Target, a bacterial Ig-like domain-containing protein from Chloroflexota: MTFNLALDFEGIGDESVVRSDTVLLRGRTAPDAIVSVNGVIIPVQADGTFELTLALDPGPNLIEIVASDLDGNSVSSSLAIISIPEDSP

Starting antibody Fv: VH: EVHLQQSGPELVKPGASVKMSCKTSGYTFINDDMHWMKQSHGKSLEWIGGIQLLTGKTTYNQKFKVRATLTVGRSSSTAYMDLRSLTSEDSAVYYCVRDSVFLDYPMDVWGAGTTVTVSS VL: DIVLTQSPGSLTVSLGQRATISCRASESVRILRFSLMHWYQQKPGQSPKLLIYRASNLAFGIPARFNGSGSGTDFALTINPVEADDVATYFCQQDLKLPLTFGGGTKLEIK

Predicted starting complex, target first:
Amino acid sequence: MTFNLALDFEGIGDESVVRSDTVLLRGRTAPDAIVSVNGVIIPVQADGTFELTLALDPGPNLIEIVASDLDGNSVSSSLAIISIPEDSP
Amino acid sequence: EVHLQQSGPELVKPGASVKMSCKTSGYTFINDDMHWMKQSHGKSLEWIGGIQLLTGKTTYNQKFKVRATLTVGRSSSTAYMDLRSLTSEDSAVYYCVRDSVFLDYPMDVWGAGTTVTVSS
Amino acid sequence: DIVLTQSPGSLTVSLGQRATISCRASESVRILRFSLMHWYQQKPGQSPKLLIYRASNLAFGIPARFNGSGSGTDFALTINPVEADDVATYFCQQDLKLPLTFGGGTKLEIK
């Protein structure tokens, strides 16, 4: 029996709009999980939290997040984040 | 539930500065922005500038850039606007506004406003 | 700057009638499938209250008698039926480009 692996995001979601060329991706999963963002493995804290500052291109950015645990369970999420970068000084 | 508590009214002389505050309860400082708006009596709103609550990075309307400074105190959950070199044309109500990056609600939470009166 | 032109500047209607307020942007406020045009209600002595976001979406707690429409440069807010609680000034606002800009406002009155 495979149980569902948690993957939740804080302060960002699909189709979010940001006025920056960066955004903080913060989320929570199981403490022993491995998280990748667009294929790059990132650290997960002891409480299951993770965060990554993402560089964004102007317009739509597709962010693929995959969490996997040691039992081989996985869950994924796709976020489309729209960047309207500031052009003022 | 998010609430913005703005500082009380200011009566100042021309040439003075005012620093007003906007305290947030009920939301995180992660990717949200805070914006400041000016509304002169009987008129529409003007955008003064915005600040990223996480980083403190600011943007300004060029009209206000020389005289306005936006800051945030993350430990106190409070955003600030310092407006300098005041004239009678600065008499207005000033609002802080939370701008959420969530797709549902741009600029959905407004403070009650800080009234600034510049008397000669 | 993107200039937002609202019309009419003021509007008087009877209770139960339809009110329509238009907002025209000097350039498109669209990115992808989204029009970044929003509508606010402001009653005397109060801060603005979000009614409609991204042209046509009702904000939380807003009655269905408020309806937003349009895309690109031409937008409308429709109130049908108008109720006494709707006496206010209405503003459109765009947030596609800095500086953020507002329309000049439309004052709604009940005769």

The site spans target residues Glu10 to Arg26, where a loop runs between strands, together with Pro60 and much of Ala80 to Asp87. Numbering is sequential along each chain, not by an antibody scheme. All structures and binding outcomes here are computed predictions, not experimental findings. Each trial modifies the incumbent, the best design so far.

## Trial 1

Problem: Heavy-chain Phe102 rests against target Gly11 and Ile12, and the light-chain Asp95 backbone hydrogen-bonds to target Arg19. What do F102H and D95A do?

Solution: The pair scores above the start and becomes the incumbent. Ala95 keeps the backbone bond, while His102 only grazes the target. The contacts do not explain the gain.

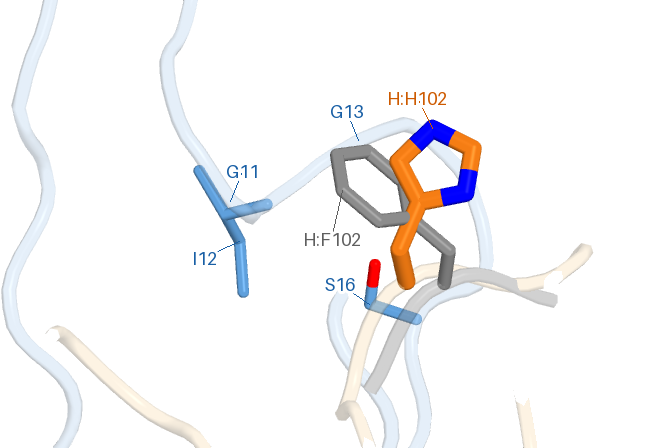
Heavy-chain F102H, old side chain gray and new orange, with target Gly11, Ile12, Gly13 and Ser16 in blue. The close-ups each come from a single predicted structure, whose polar contacts are dashed; the text counts only contacts that most of the models share.

## Trial 2

Problem: Heavy-chain Leu54 touches target Leu24, light-chain Phe34 meets target Glu15 and Ile82, and light-chain Ala95 bonds to target Arg19. How do L54N, F34G and A95L fare?

Solution: They score below the incumbent, and no reliable pose emerges. Removing two hydrophobic side chains may be responsible, but neither is tested alone.

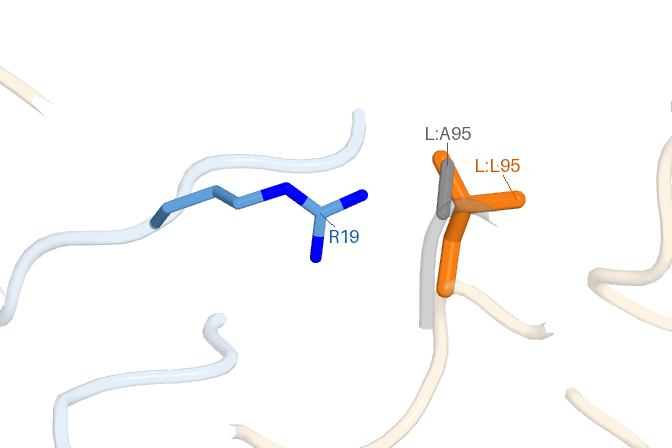
Light-chain A95L with target Arg19.

## Trial 3

Problem: Heavy-chain Leu54 contacts target Leu24, while light-chain Leu96 brushes target Arg19 and Ile84. What follows from L54S with L96M?

Solution: The result falls below the incumbent. Met96 remains peripheral and Ser54 finds no lasting contact, so lost leucine packing is the likelier cause.

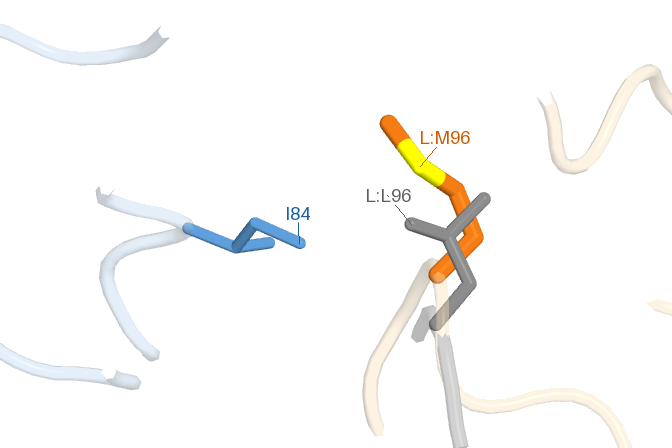
Light-chain L96M with target Ile84.

## Trial 4

Problem: Target Arg19 grazes heavy-chain Asp99 and bonds to the light-chain Ala95 backbone; light-chain Leu36 skims target Val17. What about D99A, A95G and L36I?

Solution: This design scores below the incumbent. Its placement is too uncertain for contacts to explain why.

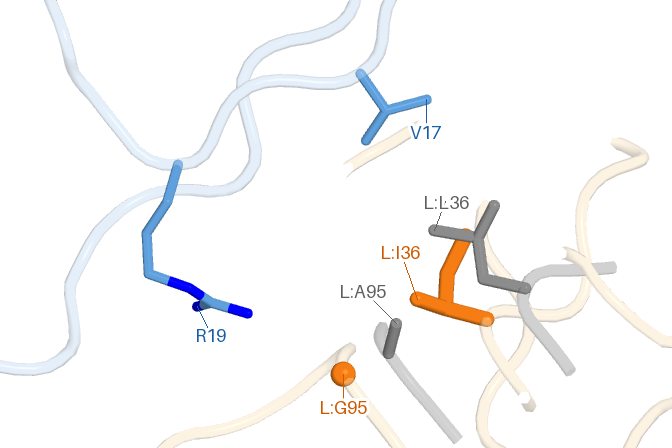
Light-chain A95G and L36I with target Val17 and Arg19.

## Trial 5

Problem: Heavy-chain Leu103, in CDR-H3, lies against target Glu15. What does L103P do?

Solution: It scores far above the incumbent and is carried forward. Pro103 fits against target Gly13, Glu15 and Ser16, and contact with target Ile12 passes from heavy-chain Val101 to His102. Proline restricts the backbone and may hold CDR-H3 in a shape that suits the target loop.

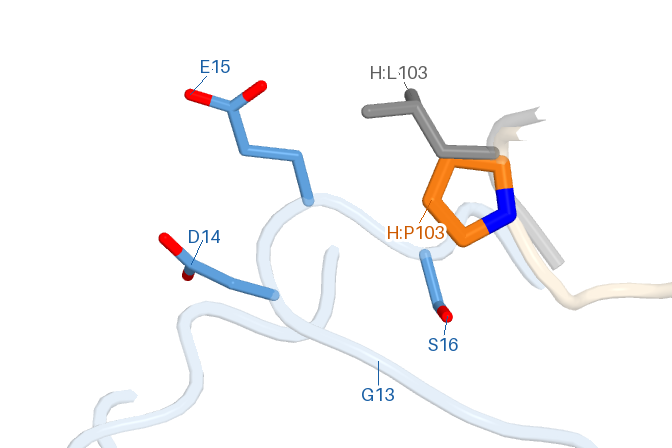
Heavy-chain L103P with target Gly13, Asp14, Glu15 and Ser16.

## Trial 6

Problem: Heavy-chain Asp33 has no consistent target partner. Does lengthening it with D33E matter?

Solution: The design scores about level with the incumbent, which stays. Heavy-chain Ile30 gains a backbone bond to target Glu10, but Glu33 itself still finds no partner.

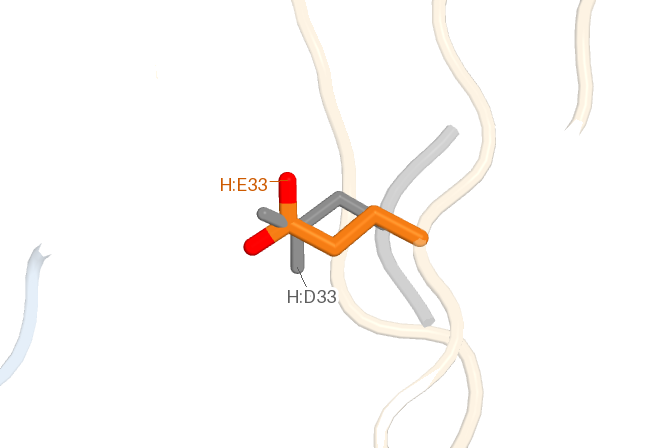
Heavy-chain D33E, with no target residue near enough to draw.

## Trial 7

Problem: Heavy-chain Asn31 touches target Val23 and hydrogen-bonds to the target Leu24 backbone. How does the similarly sized but nonpolar N31L compare?

Solution: It scores below the incumbent. Leu31 contacts target Ile12 instead. Its side chain cannot hydrogen-bond, and the new packing apparently does not replace the amide's fit against the strand.

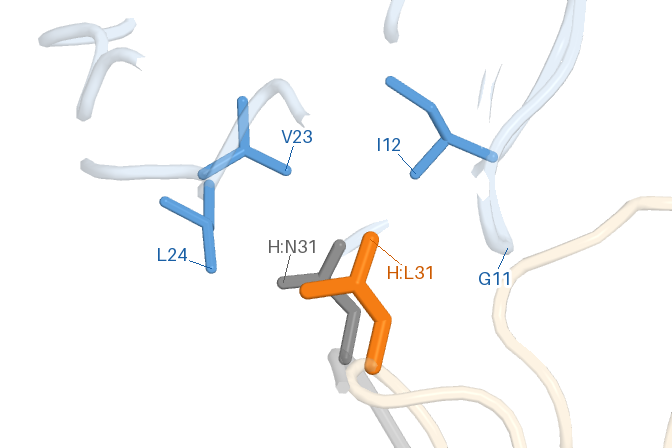
Heavy-chain N31L with target Gly11, Ile12, Val23 and Leu24.

## Trial 8

Problem: Heavy-chain Asn31 meets target Val23 and Leu24, heavy-chain Val101 meets target Ser16 and Val18, and light-chain Leu36 brushes target Val17. What comes of N31I, V101Q and L36W?

Solution: Together they score far below the incumbent. Gln101 retains those partners and Trp36 presses on target Val17, but Ile31 loses the strand bond and the pose shifts. That loss and the added bulk may both contribute.

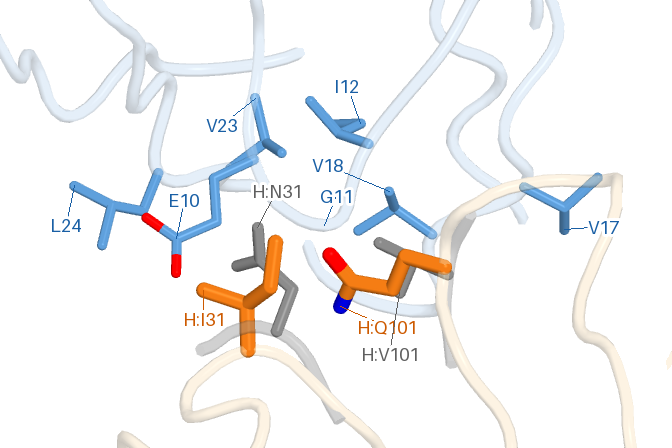
Heavy-chain V101Q and N31I with target residues including Gly11, Val18, Val23 and Leu24.

## Trial 9

Problem: Heavy-chain Phe29 touches target Gly11, heavy-chain Asn31 meets target Val23 and Leu24, and heavy-chain Thr59 lacks a stable partner. Where do F29Y, N31Q and T59E land?

Solution: They land below the incumbent. Tyr29 adds target Glu10, Glu59 meets target Glu86, and Gln31 keeps the strand bond. Like charges near Glu59, or the longer amide displacing its neighbours, could explain the drop.

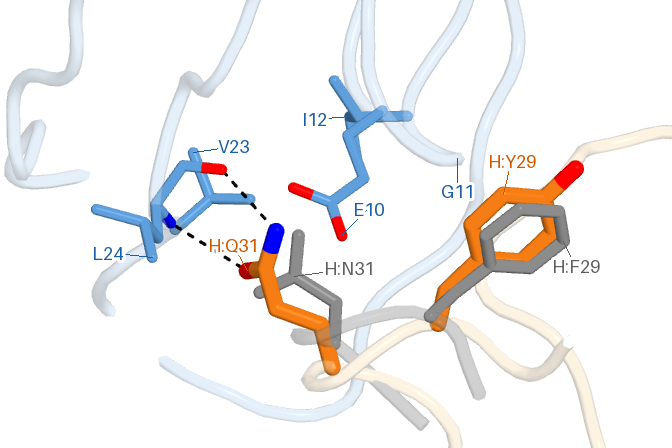
Heavy-chain N31Q and F29Y with target Glu10, Gly11, Ile12, Val23 and Leu24.

## Trial 10

Problem: Heavy-chain Asp33 and Thr59 lack lasting contacts, and light-chain Ala95 reaches target Arg19 through its backbone. What happens with D33E, T59V and A95D?

Solution: The combination scores above the incumbent and replaces it. The pose shifts, Glu33 and Asp95 form salt bridges with target Arg19, and Val59 lies against target Arg19 and Glu86. Surrounding the positive arginine with acids plausibly helps, although D33E alone changes little and no single mutation can take the credit.

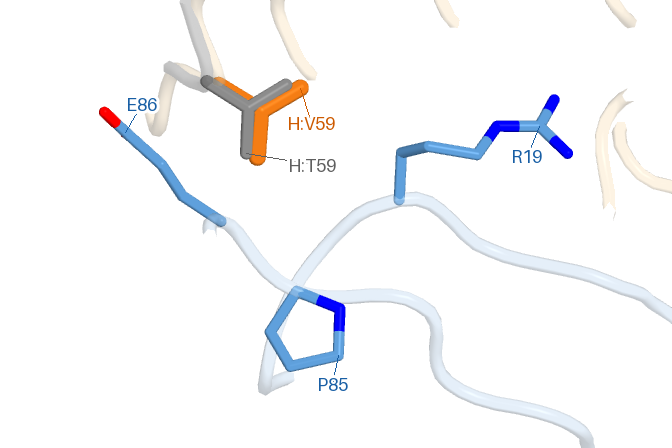
Heavy-chain T59V with target Arg19, Pro85 and Glu86, the old binder overlaid on the new pose.

## Trial 11

Problem: Heavy-chain Asn31 now bonds to the backbones of target Gly11 and Leu24; heavy-chain Val59 touches target Arg19 and Glu86. What do N31D and V59T bring?

Solution: The pair scores far below the incumbent. Asp31 trades the backbone bonds for a salt bridge with target Arg26, and Thr59 loses target Arg19. Aspartate lacks the amide's hydrogen-bond donor, which may matter more than the new charge pair.

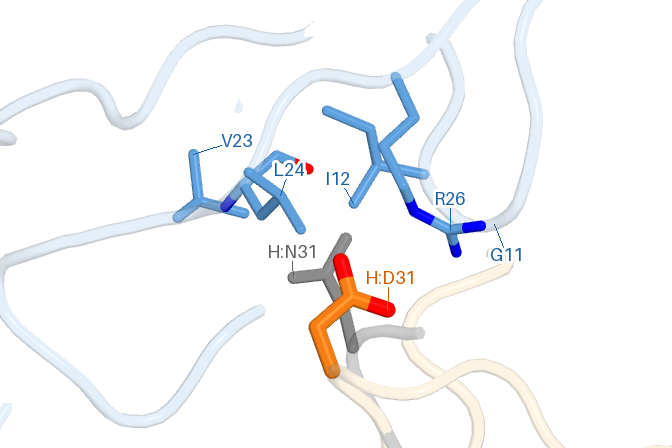
Heavy-chain N31D with target residues including Gly11, Leu24 and Arg26.

## Trial 12

Problem: Light-chain Leu98 sits against target Ile84. How does L98H fare?

Solution: It scores far below the incumbent. His98 leaves target Ile84, touches target Arg19 and hydrogen-bonds to target Glu86. Meanwhile heavy-chain Asn31 and Glu33 lose their bonds to target Gly11 and Arg19, respectively, suggesting that the local gain disturbs the wider interface.

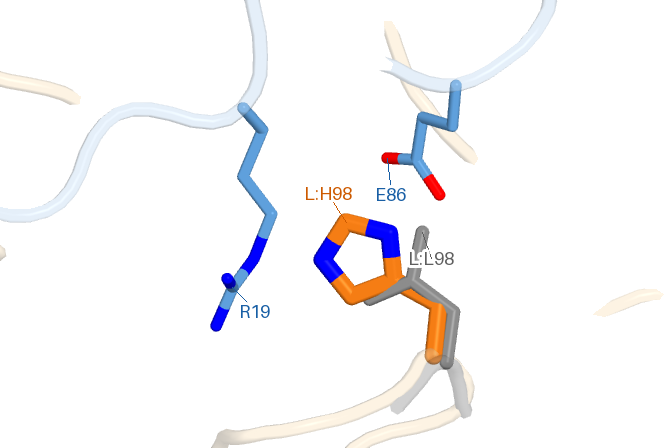
Light-chain L98H with target Arg19 and Glu86, the old binder overlaid on the new pose.

## Trial 13

Problem: Heavy-chain Asn31 bonds to target Gly11 and Leu24, and light-chain Asp95 pairs with target Arg19. What is the effect of N31T with D95G?

Solution: The design drops far below the incumbent. Thr31 merely touches target Leu24, Gly95 offers only a backbone bond, and heavy-chain Glu33 also loses its salt bridge to target Arg19. Losses at either position could be responsible.

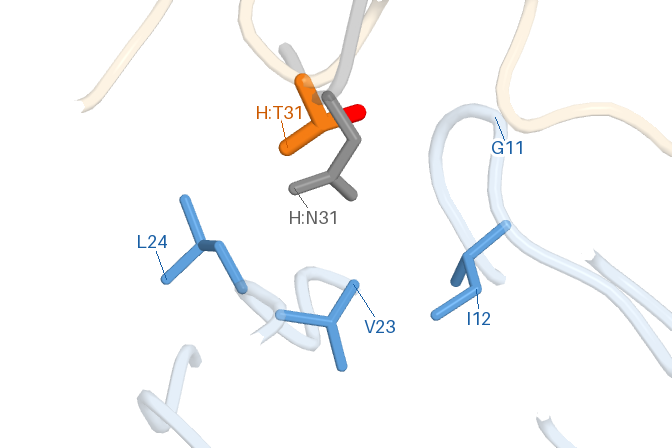
Heavy-chain N31T with target Gly11, Ile12, Val23 and Leu24.

## Trial 14

Problem: Heavy-chain His102 skims target Ser16, and light-chain Leu98 rests on target Ile84. What if H102L accompanies L98H?

Solution: This pair scores above the incumbent and takes its place. Leu102 covers target Gly11 and Ile12, while His98 keeps target Ile84 and hydrogen-bonds to target Arg19, although heavy-chain Glu33 and Asp99 lose their salt bridges. Since L98H alone scores far lower, the leucine's nonpolar packing probably compensates or lets the histidine settle differently.

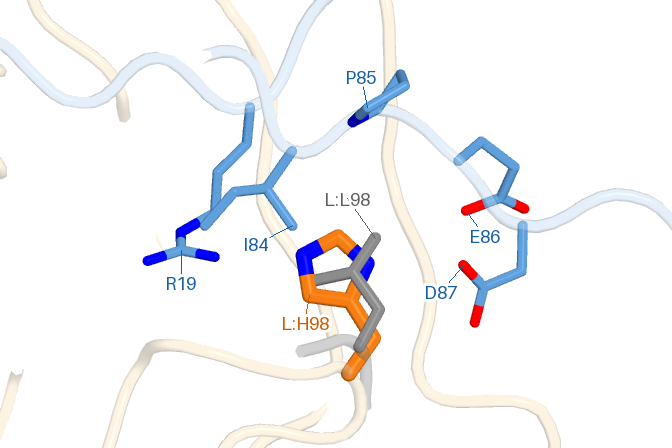
Light-chain L98H with target Arg19 and Ile84 through Asp87.

## Trial 15

Problem: Heavy-chain Asn31 still bonds to target Gly11 and Leu24, and light-chain Asp95 holds target Arg19 by backbone and charge. How do the polar replacements N31T and D95N compare?

Solution: They score far below the incumbent. Thr31 keeps only the bond to target Gly11, and neutral Asn95 loses the salt bridge. Polarity alone seems insufficient at one or both positions.

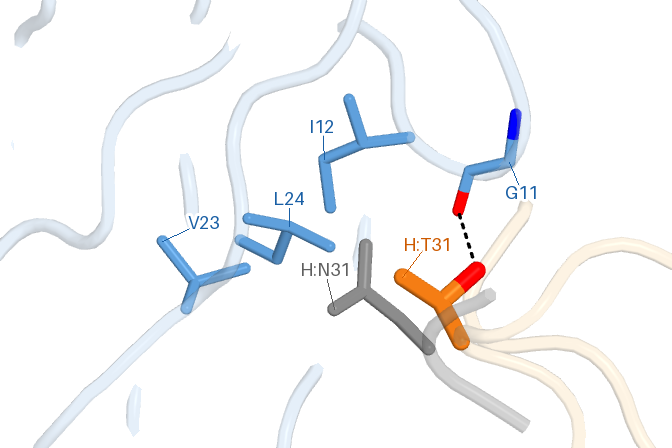
Heavy-chain N31T beside target Gly11, Ile12, Val23 and Leu24.

## Trial 16

Problem: Heavy-chain Asn31 bonds to the target backbone, heavy-chain Val59 meets target Arg19 and Glu86, and light-chain Ile31 touches target Ile82. What follows from heavy-chain N31L and V59F with light-chain I31V?

Solution: The result lies far below the incumbent. Light-chain Val31 keeps its partner, but heavy-chain Leu31 exchanges its bonds for contact with target Ile12, and heavy-chain Phe59 and Glu33 lose target Arg19. The missing amide probably hurts, and the ring may crowd the arginine.

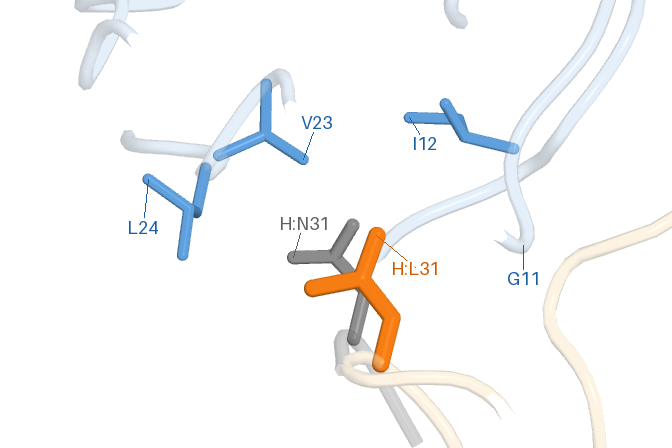
Heavy-chain N31L beside target Gly11, Ile12, Val23 and Leu24.

## Trial 17

Problem: Heavy-chain Tyr27 grazes target Glu10. What does the positive charge of Y27R do?

Solution: The score is essentially unchanged, and the incumbent stays. Arg27 forms no persistent contact, so a nearby opposite charge does not guarantee a salt bridge.

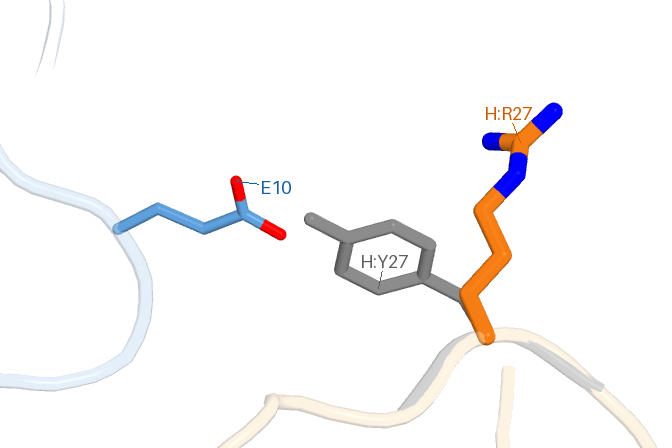
Heavy-chain Y27R with target Glu10.

## Trial 18

Problem: Heavy-chain Glu33 bonds to the target Arg19 backbone. Heavy-chain Val101 touches target Val18, and its backbone bonds to target Ser16 and Val17. What about E33A with V101L?

Solution: They score far below the incumbent, with no dependable pose. Alanine cannot make glutamate's side-chain bond and leucine may fit poorly, but there are no contacts to confirm either idea.

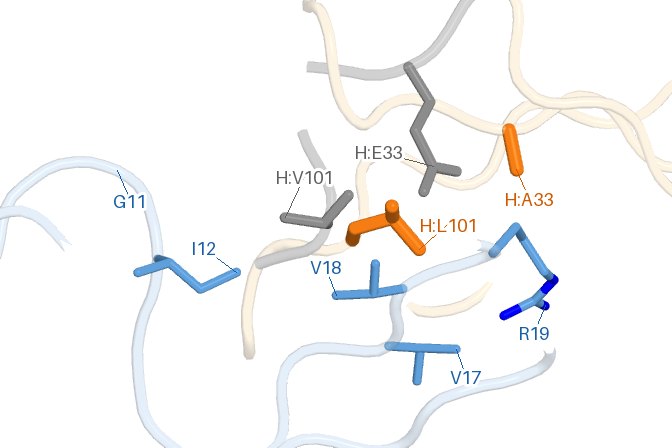
Heavy-chain V101L and E33A with target residues including Val17, Val18 and Arg19.

## What the target wants

The best design comes from trial 14: VH: EVHLQQSGPELVKPGASVKMSCKTSGYTFINDEMHWMKQSHGKSLEWIGGIQLLTGKTVYNQKFKVRATLTVGRSSSTAYMDLRSLTSEDSAVYYCVRDSVLPDYPMDVWGAGTTVTVSS VL: DIVLTQSPGSLTVSLGQRATISCRASESVRILRFSLMHWYQQKPGQSPKLLIYRASNLAFGIPARFNGSGSGTDFALTINPVEADDVATYFCQQDLKHPLTFGGGTKLEIK

It carries heavy-chain D33E, T59V, F102L and L103P and light-chain L98H, with light-chain Asp95 restored. It scores far above the start, and its interface is confidently predicted.

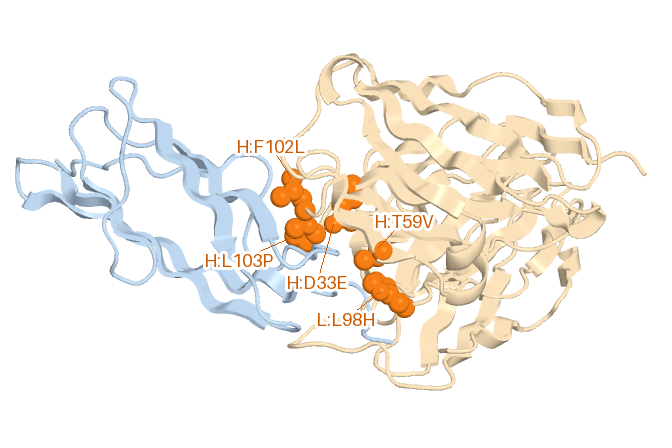
The final complex, target pale blue and binder pale orange, with side chains that differ from the start as orange spheres.

The predictions favor a short amide, asparagine, at heavy-chain position 31, bonding to the backbones of target Gly11 and Leu24. Every design replacing it scores lower, though only leucine is tested alone. Along the target loop they favor heavy-chain Val101, Leu102 and Pro103, with the clearest evidence for the rigid proline.

Around target Arg19, they favor acidic heavy-chain Glu33 and light-chain Asp95 together with small, nonpolar heavy-chain Val59. Light-chain His98 is favored only alongside heavy-chain Leu102. Hydrophobic contacts complete the modelled interface: heavy-chain Ile30 and Leu54 on target Leu24, and light-chain Ile31, Leu32 and Phe34 on target Ile82.

The predictions argue against stripping that packing, removing the acids around the arginine once they engage it, or trading bonds to the target backbone for a new side-chain contact.